Changes to a minibinder against ribosomal protein eL31

The target is large ribosomal subunit protein eL31 from Trichinella.

Target sequence: MVKKQKDSSEKSKKLSPVTREYTVHMHKRIHGIGFKKRAPRAIKEIRKFARQQMGTDDVRIDTRLNKHIWSRGIRNVPFRIRIRLSRRENEDEESTTKAYTLVTHVPVESFKRLRTINVQAED

Starting minibinder: QEDEYGKFTKAELDKRKDMFVQIVDAIEEEVAAGDGKDSEEEGREEYEDLKEIMDEIFSQSGEEFNPEAELAKARARR

This is the structural model for those sequences.
């Protein structure tokens, strides 16, 4: 029995809010890219990663993450970055998607033993 | 006082404009040096990706960003 009013479709569960932390191994994602194009490519790679992990086309990069990645200039991108992907409903603004993913930076002193974890949903 | 956590300051935005010009110059250099195979298409894609990044930065700050104006300004100074 499905109470799919406006969607009686199967997709509503795929948009549930969820938050996870990941370590992105940036050095292998930007390998081979011209030095002066590494910082913008790092952002592109993070968007791609978030899209793959969260299933949303709407990915928003938090200002602090951009500050971190670009902080050393355009060519010196951190080799590993701890990020938090938060999928949230996007119901204001009729916008083009029902959900979006916010990517935020998680400052860490060491990447050892950091695994992908589920974090309690953000509110 | 009000540190507007997570927002770009004016100085940070100006730095991002300088970085934008440098990246565009690098893209254009690679296109000019490329074999013409798909270097022009790759350069166009990279430029559009860069503009999306800049739009996101400036939209969060509320300051308007005009990429053509920034490029023209920087190149007139040379």
């Amino acid at each position: 029995m499905v109470k799919k009013q406006k969607d009686s479709s199967e997709k509503s569960k795929k948009l549930s809010p969820v938050t996870r932390e990941y370590t992105v191994h940036m050095h292998k994602r930007i390998h081979g890219i011209g030095f002066k194009k590494r910082a913008p490519r790092a952002i592109k790679e993070i968007r791609k990663f978030a899209r793959q992990q969260m299933g949303t086309d709407d990915v928003r990069i938090d200002t602090r993450l951009n500050k971190h990645i670009w902080s050393r200039g355009i060519r010196n991108v951190p080799f590993r970055i701890r990020i938090r992907l938060s999928r949230r409903e996007n119901e204001d603004e009729e916008s083009t998607t029902k959900a979006y993913t916010l990517v935020t930076h998680v400052p860490v002193e060491s990447f050892k033993r950091l695994r992908t974890i589920n974090v309690q949903a953000e509110d | 006082q009000e540190d507007e956590y997570g927002k770009f300051t004016k100085a940070e935005l100006d730095k991002r404009k300088d970085m934008f010009v440098q990246i565009v110059d690098a893209i254009e250099e690679e296109v000019a040096a490329g074999d013409g195979k798909d270097s022009e298409e790759e350069g166009r894609e990279e430029y559009e990706d860069l503009k999306e990044i800049m739009d996101e930065i400036f939209s969060q700050s509320g300051e308007e960003f005009n990429p053509e104006a920034e490029l023209a300004k920087a190149r007139a100074r040379r």

Every structure, gain, loss and unchanged result below is computed rather than measured.

1. The first candidate changes the binder by Y5E, A26M, I27L and D49L. Loop residue Y5 hydrogen-bonds to target R64, A26 and I27 in helix 1 rest on target K36 and K37, and D49 in helix 2 pairs with target K44. The modelled interface deteriorates. E5 forms a salt bridge with R64 and M26 reaches target I74, but L49 cannot pair with K44, a loss that may outweigh these gains.

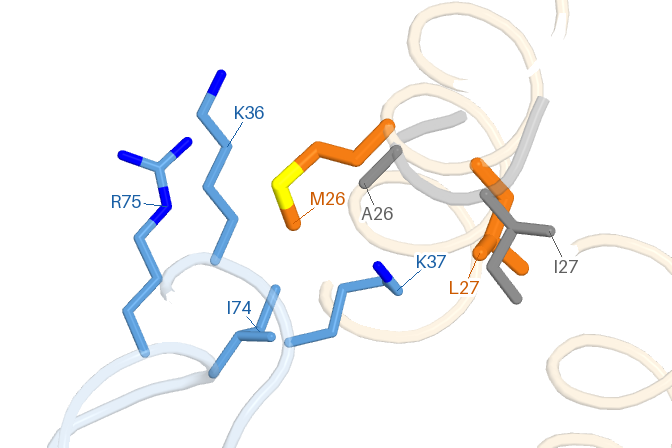
A26M and I27L near target K36, K37 and I74, with old side chains gray, new ones orange and target residues blue. Only one of the repeated predictions is pictured each time, with dashes for its possible hydrogen bonds; some don't hold up in repeat predictions, and the text doesn't count them.

2. E30D, E46Q and D49H alter three binder acids that form salt bridges with target K37, R41 and K44. The result is a poorer modelled interface, with no reliable placement of the binder. Shortening one acid and removing two negative charges probably suits this basic surface badly.

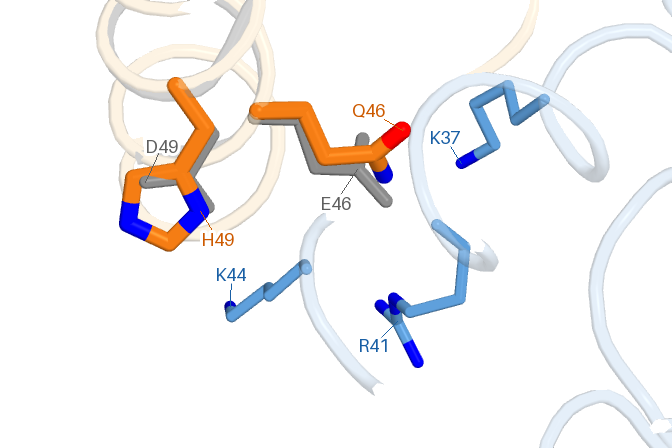
D49H and E46Q, overlaid on the earlier pose, near target K37, R41 and K44.

3. D49E, L50N and I53Y all fall in helix 2. D49 pairs with target K44, L50 grazes target P40 and W70, and I53 sits against both and target I43. The modelled interface deteriorates sharply, leaving the pose uncertain. Since E49 keeps its charge, polar asparagine and bulky tyrosine at a hydrophobic patch are the likelier causes.

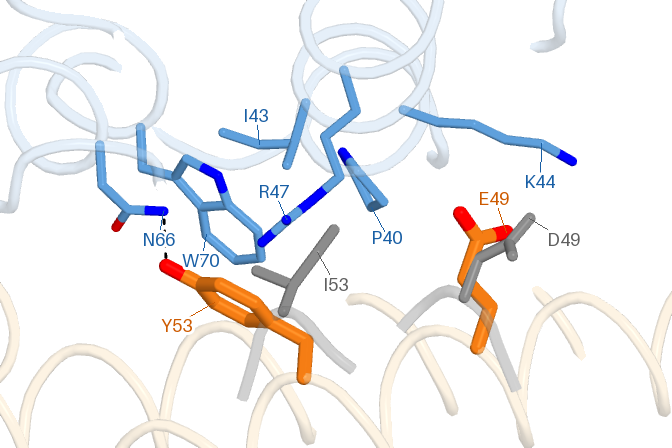
I53Y and D49E near target P40, I43, K44 and W70.

4. This candidate combines F8M, I23V and E46D. The binder's F8 lies on target T63, N66 and K67, I23 on P40 and I74, and E46 bridges to K37 and R41. Here the modelled interface deteriorates. The new residues keep those partners, but binder I53 and M54 leave target W70, and binder K7 loses its backbone hydrogen bond to K67. These indirect losses may be responsible.

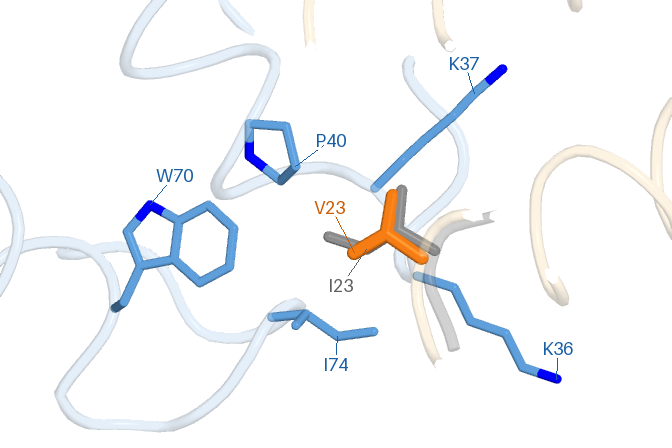
I23V near target P40, W70 and I74.

5. I23D, D49W and E56I replace a hydrophobic contact with target P40 and I74 and salt bridges with target K44 and R47. E56 also hydrogen-bonds to the backbone of target I61. A large deterioration of the modelled interface follows, and no dependable pose emerges. The chemistry appears inverted, with a charge facing nonpolar residues and nonpolar groups facing charges.

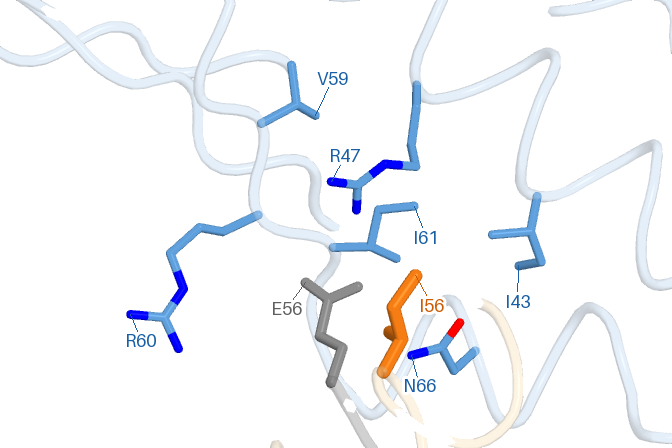
E56I near target R47, R60 and I61.

6. Y5W and G6L change loop residues that hydrogen-bond to target R64 and T63, while I23V trims the side chain on target P40 and I74. The modelled interface deteriorates. L6 keeps its backbone bond and V23 its partners, but W5 only leans on R64. The missing hydrogen bond may contribute, as may the departure of binder I53 and M54 from target W70.

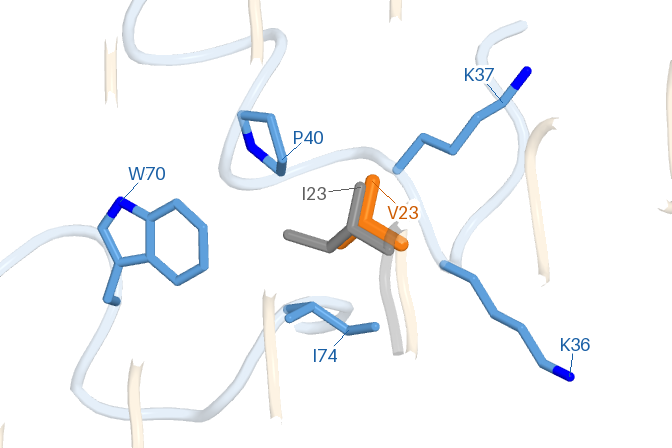
I23V beside target P40 and I74.

7. Next come I23Q, E45D, D49L and L50F. I23 covers target P40 and I74, E45 has no lasting contact, D49 pairs with target K44, and L50 brushes P40 and W70. The modelled interface deteriorates greatly, and the binder cannot be placed with confidence. A polar residue at the hydrophobic patch and a lost salt bridge are plausible causes.

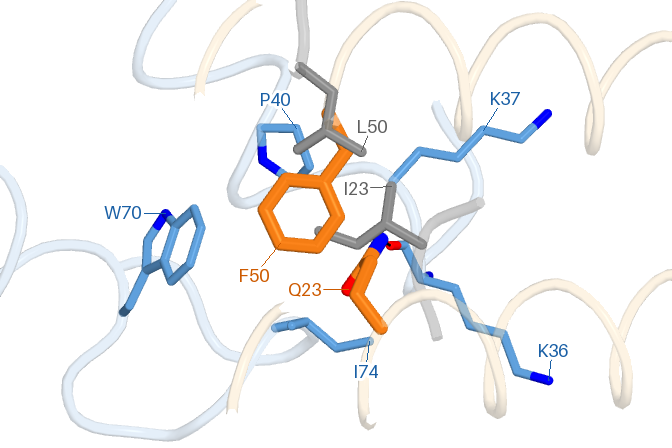
I23Q and L50F near target P40, W70 and I74.

8. Q22E, A26R, E56R and Q60D involve both helices. Q22 skims target I74, A26 meets K36, E56 pairs with R47, and Q60 hydrogen-bonds to I61 and T63. The modelled interface is much poorer, with no trustworthy pose. The new arginines probably face repulsion from target K36 and R47, and aspartate lacks glutamine's reach and hydrogen-bond donor.

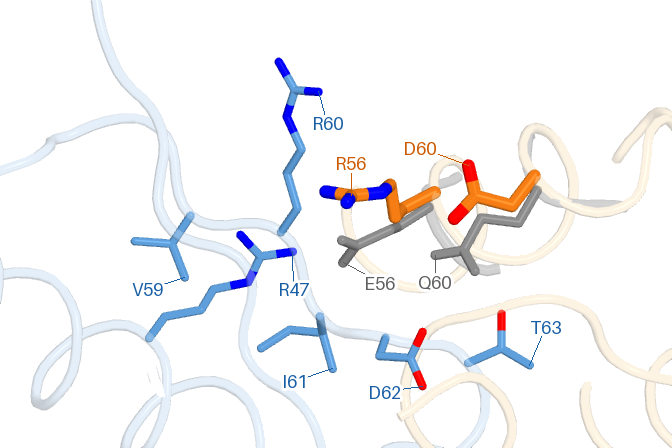
E56R and Q60D, overlaid on the earlier pose, near target R47, I61 and T63.

9. R16F joins I23V and E46D. In helix 1, R16 hydrogen-bonds to target N66 and lies on W70; I23 touches target P40 and I74, and E46 pairs with K37 and R41. The modelled interface improves, making this the best design so far. F16 keeps only W70, V23 keeps both partners, and D46 keeps K37. The other two changes also appear in candidate 4, which points to R16F: an aromatic ring may suit the tryptophan while removing positive charge near a basic target.

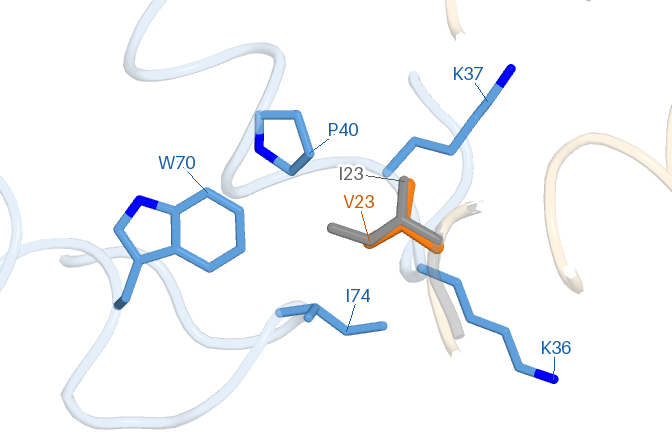
I23V near target K37, P40 and I74.

10. On this new base, K7R, F8M and K15R are tested. K7 bonds through its backbone to target K67, F8 contacts target T63, N66 and K67, and K15 has no stable partner. Together they improve the modelled interface and are carried forward. R7 keeps its bond, M8 retains T63 and K67, and R15 hydrogen-bonds to the backbone of target W70 and S71. Arginine's multiple donors may explain the gain, although no change is tested alone.

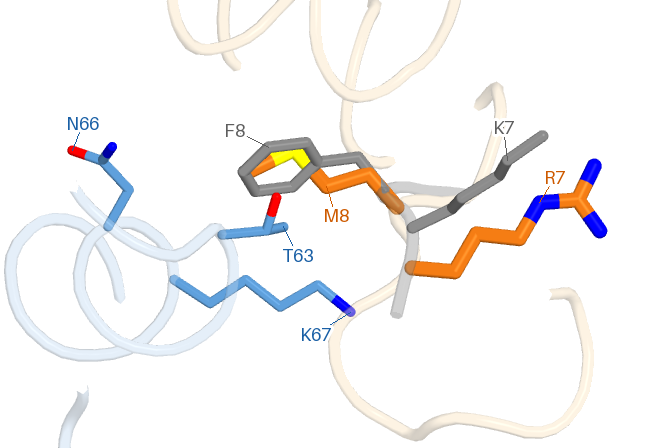
F8M and K7R near target T63, N66 and K67.

11. G6D, E56Y and I57Y replace a glycine lightly touching target T63, R64 and K67, the acid bound to target R47 and I61, and an isoleucine on target N66. Relative to candidate 10, the modelled interface deteriorates. Y57 gains a hydrogen bond to the I61 backbone, but Y56 loses the salt bridge and D6 approaches acidic target D62. Both electrostatic effects are probably unfavorable.

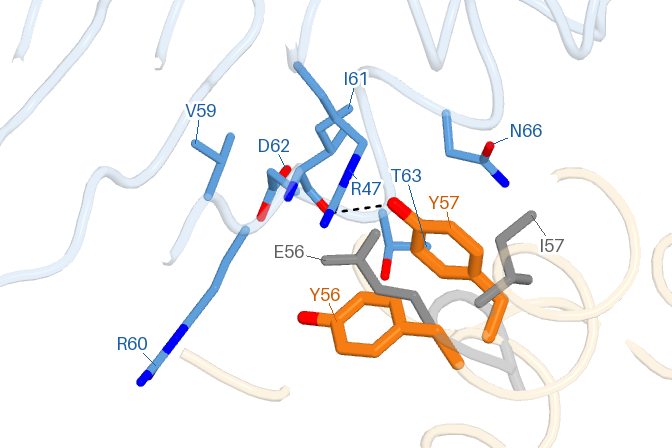
E56Y and I57Y near target R47, I61, T63 and N66.

12. Y5L, S39A, E42K and S61Q alter peripheral positions. Y5 now only grazes target R64, and the three helix 2 residues have no persistent contact. The modelled interface improves, and this becomes the best design so far. Q61 adds a hydrogen bond to target T63, a possible source of the gain. L5 makes only light contact and A39 no steady one, while K42 sits near the like charge of target K37, so not every change need be helpful.

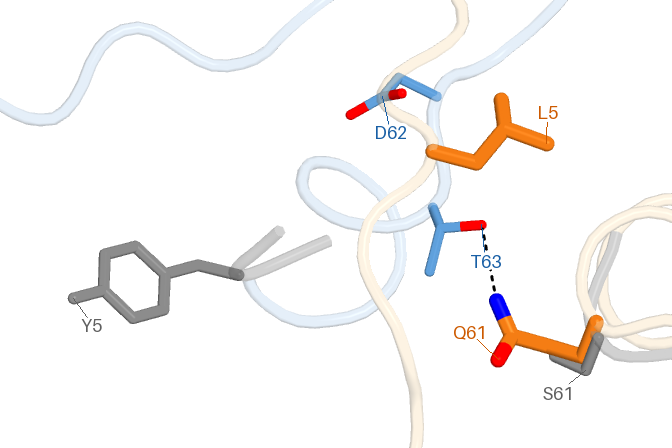
Y5L and S61Q near target D62 and T63, with the old binder overlaid on the new pose.

13. F16M, L50F and I57K change hydrophobic residues resting on target W70, P40 and N66, respectively. The modelled interface deteriorates markedly. M16 stays on W70, F50 also reaches it, and K57 bonds to the backbone of target I61. However, the pose shifts, and binder E4 and R7 lose their backbone bonds to target R64 and K67. Extra bulk at 50 or charge at 57 may displace the binder.

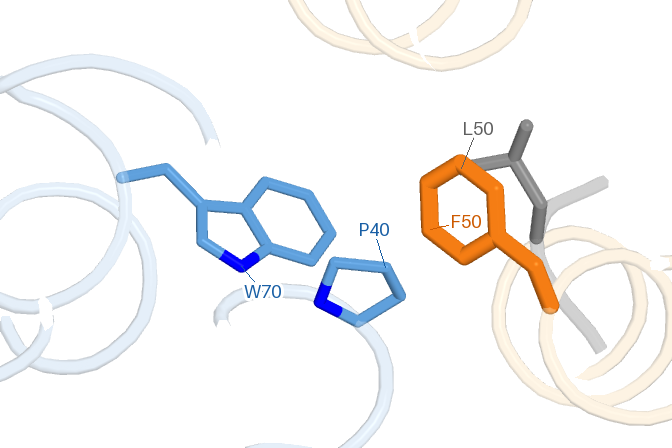
L50F near target P40 and W70.

14. A26D, E30S and E56Y affect the contact with target K36 and the salt bridges with target K37 and R47. A steep deterioration of the modelled interface results. D26 pairs with target R75, but S30 has no steady partner and Y56 merely lies against target R60 and I61. One new salt bridge apparently cannot replace the two lost.

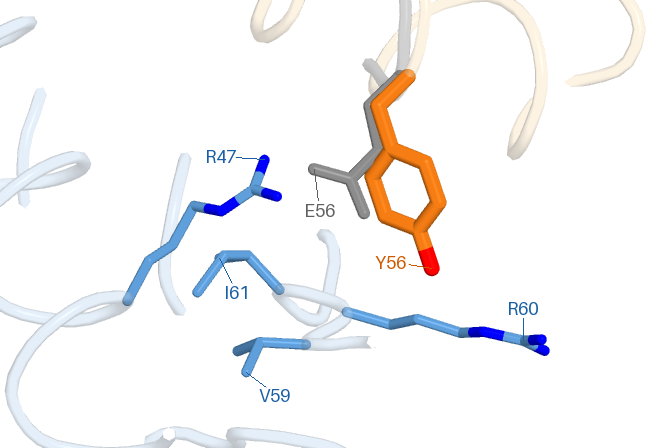
E56Y near target R47, R60 and I61.

15. The changes are M8I, Q22M and E30D. M8 rests on target T63 and K67, Q22 brushes I74, and E30 lies along K37 and pairs with it. The modelled interface is essentially unchanged, so candidate 12 remains the base. I8 keeps both partners, M22 settles on I74, and D30 retains the salt bridge. Added packing may offset the lost backbone bonds of binder E4 and R7.

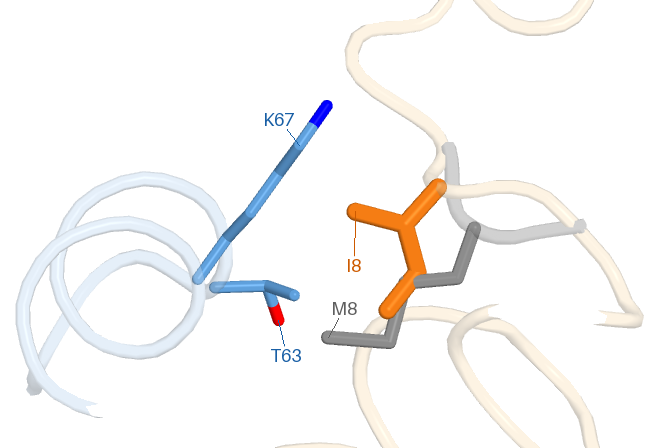
M8I near target T63 and K67.

16. E4N, R7E, E30D and L50Q change two loop residues backbone-bonded to target R64 and K67, the acid paired with target K37, and the leucine on target P40. The modelled interface deteriorates. E7 and D30 keep their polar contacts, but N4 disengages, Q50 hardly reaches P40, and binder M54 leaves target W70. E30D is tolerated in candidate 15, so the lost anchor and thinner hydrophobic packing are likelier explanations.

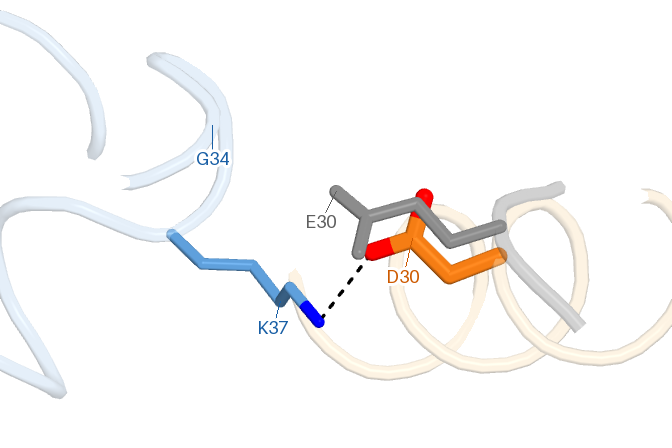
E30D near target G34 and K37.

The best design overall is candidate 12, which accumulates the changes of candidates 9, 10 and 12. Its modelled interface is confidently placed and greatly improved over the start.

Final sequence: QEDELGRMTKAELDRFKDMFVQVVDAIEEEVAAGDGKDAEEKGREDYEDLKEIMDEIFSQQGEEFNPEAELAKARARR

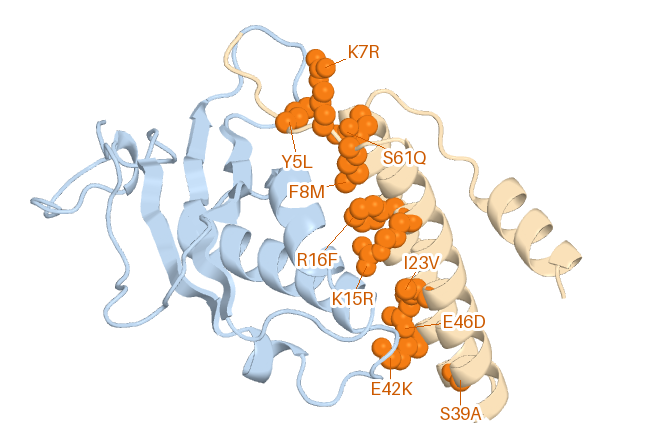
The final complex, with the target pale blue, the binder pale orange and side chains that differ from the start as orange spheres.

The predictions favor a hydrophobic center bordered by acids. Binder F16, M19, V23, L50, I53 and M54 cover target P40, I43, W70 and I74, with an aromatic ring at 16 and aliphatic side chains elsewhere. Acids at binder 12, 29, 30, 46, 49 and 56 meet target K67, K36, K37, K44 and R47. Hydrogen bonds complete the interface: R15 to the backbone of target W70 and S71, Q60 and Q61 to target T63, and loop residues 4 and 7 to target R64 and K67.

The predictions disfavor polar residues at binder 23 and 50, aromatic bulk at 50 and 53, and an acid at 6, near target D62. Every candidate replacing A26, D49, E56 or I57 fares worse. Because all changes are made in groups, these preferences remain inferences.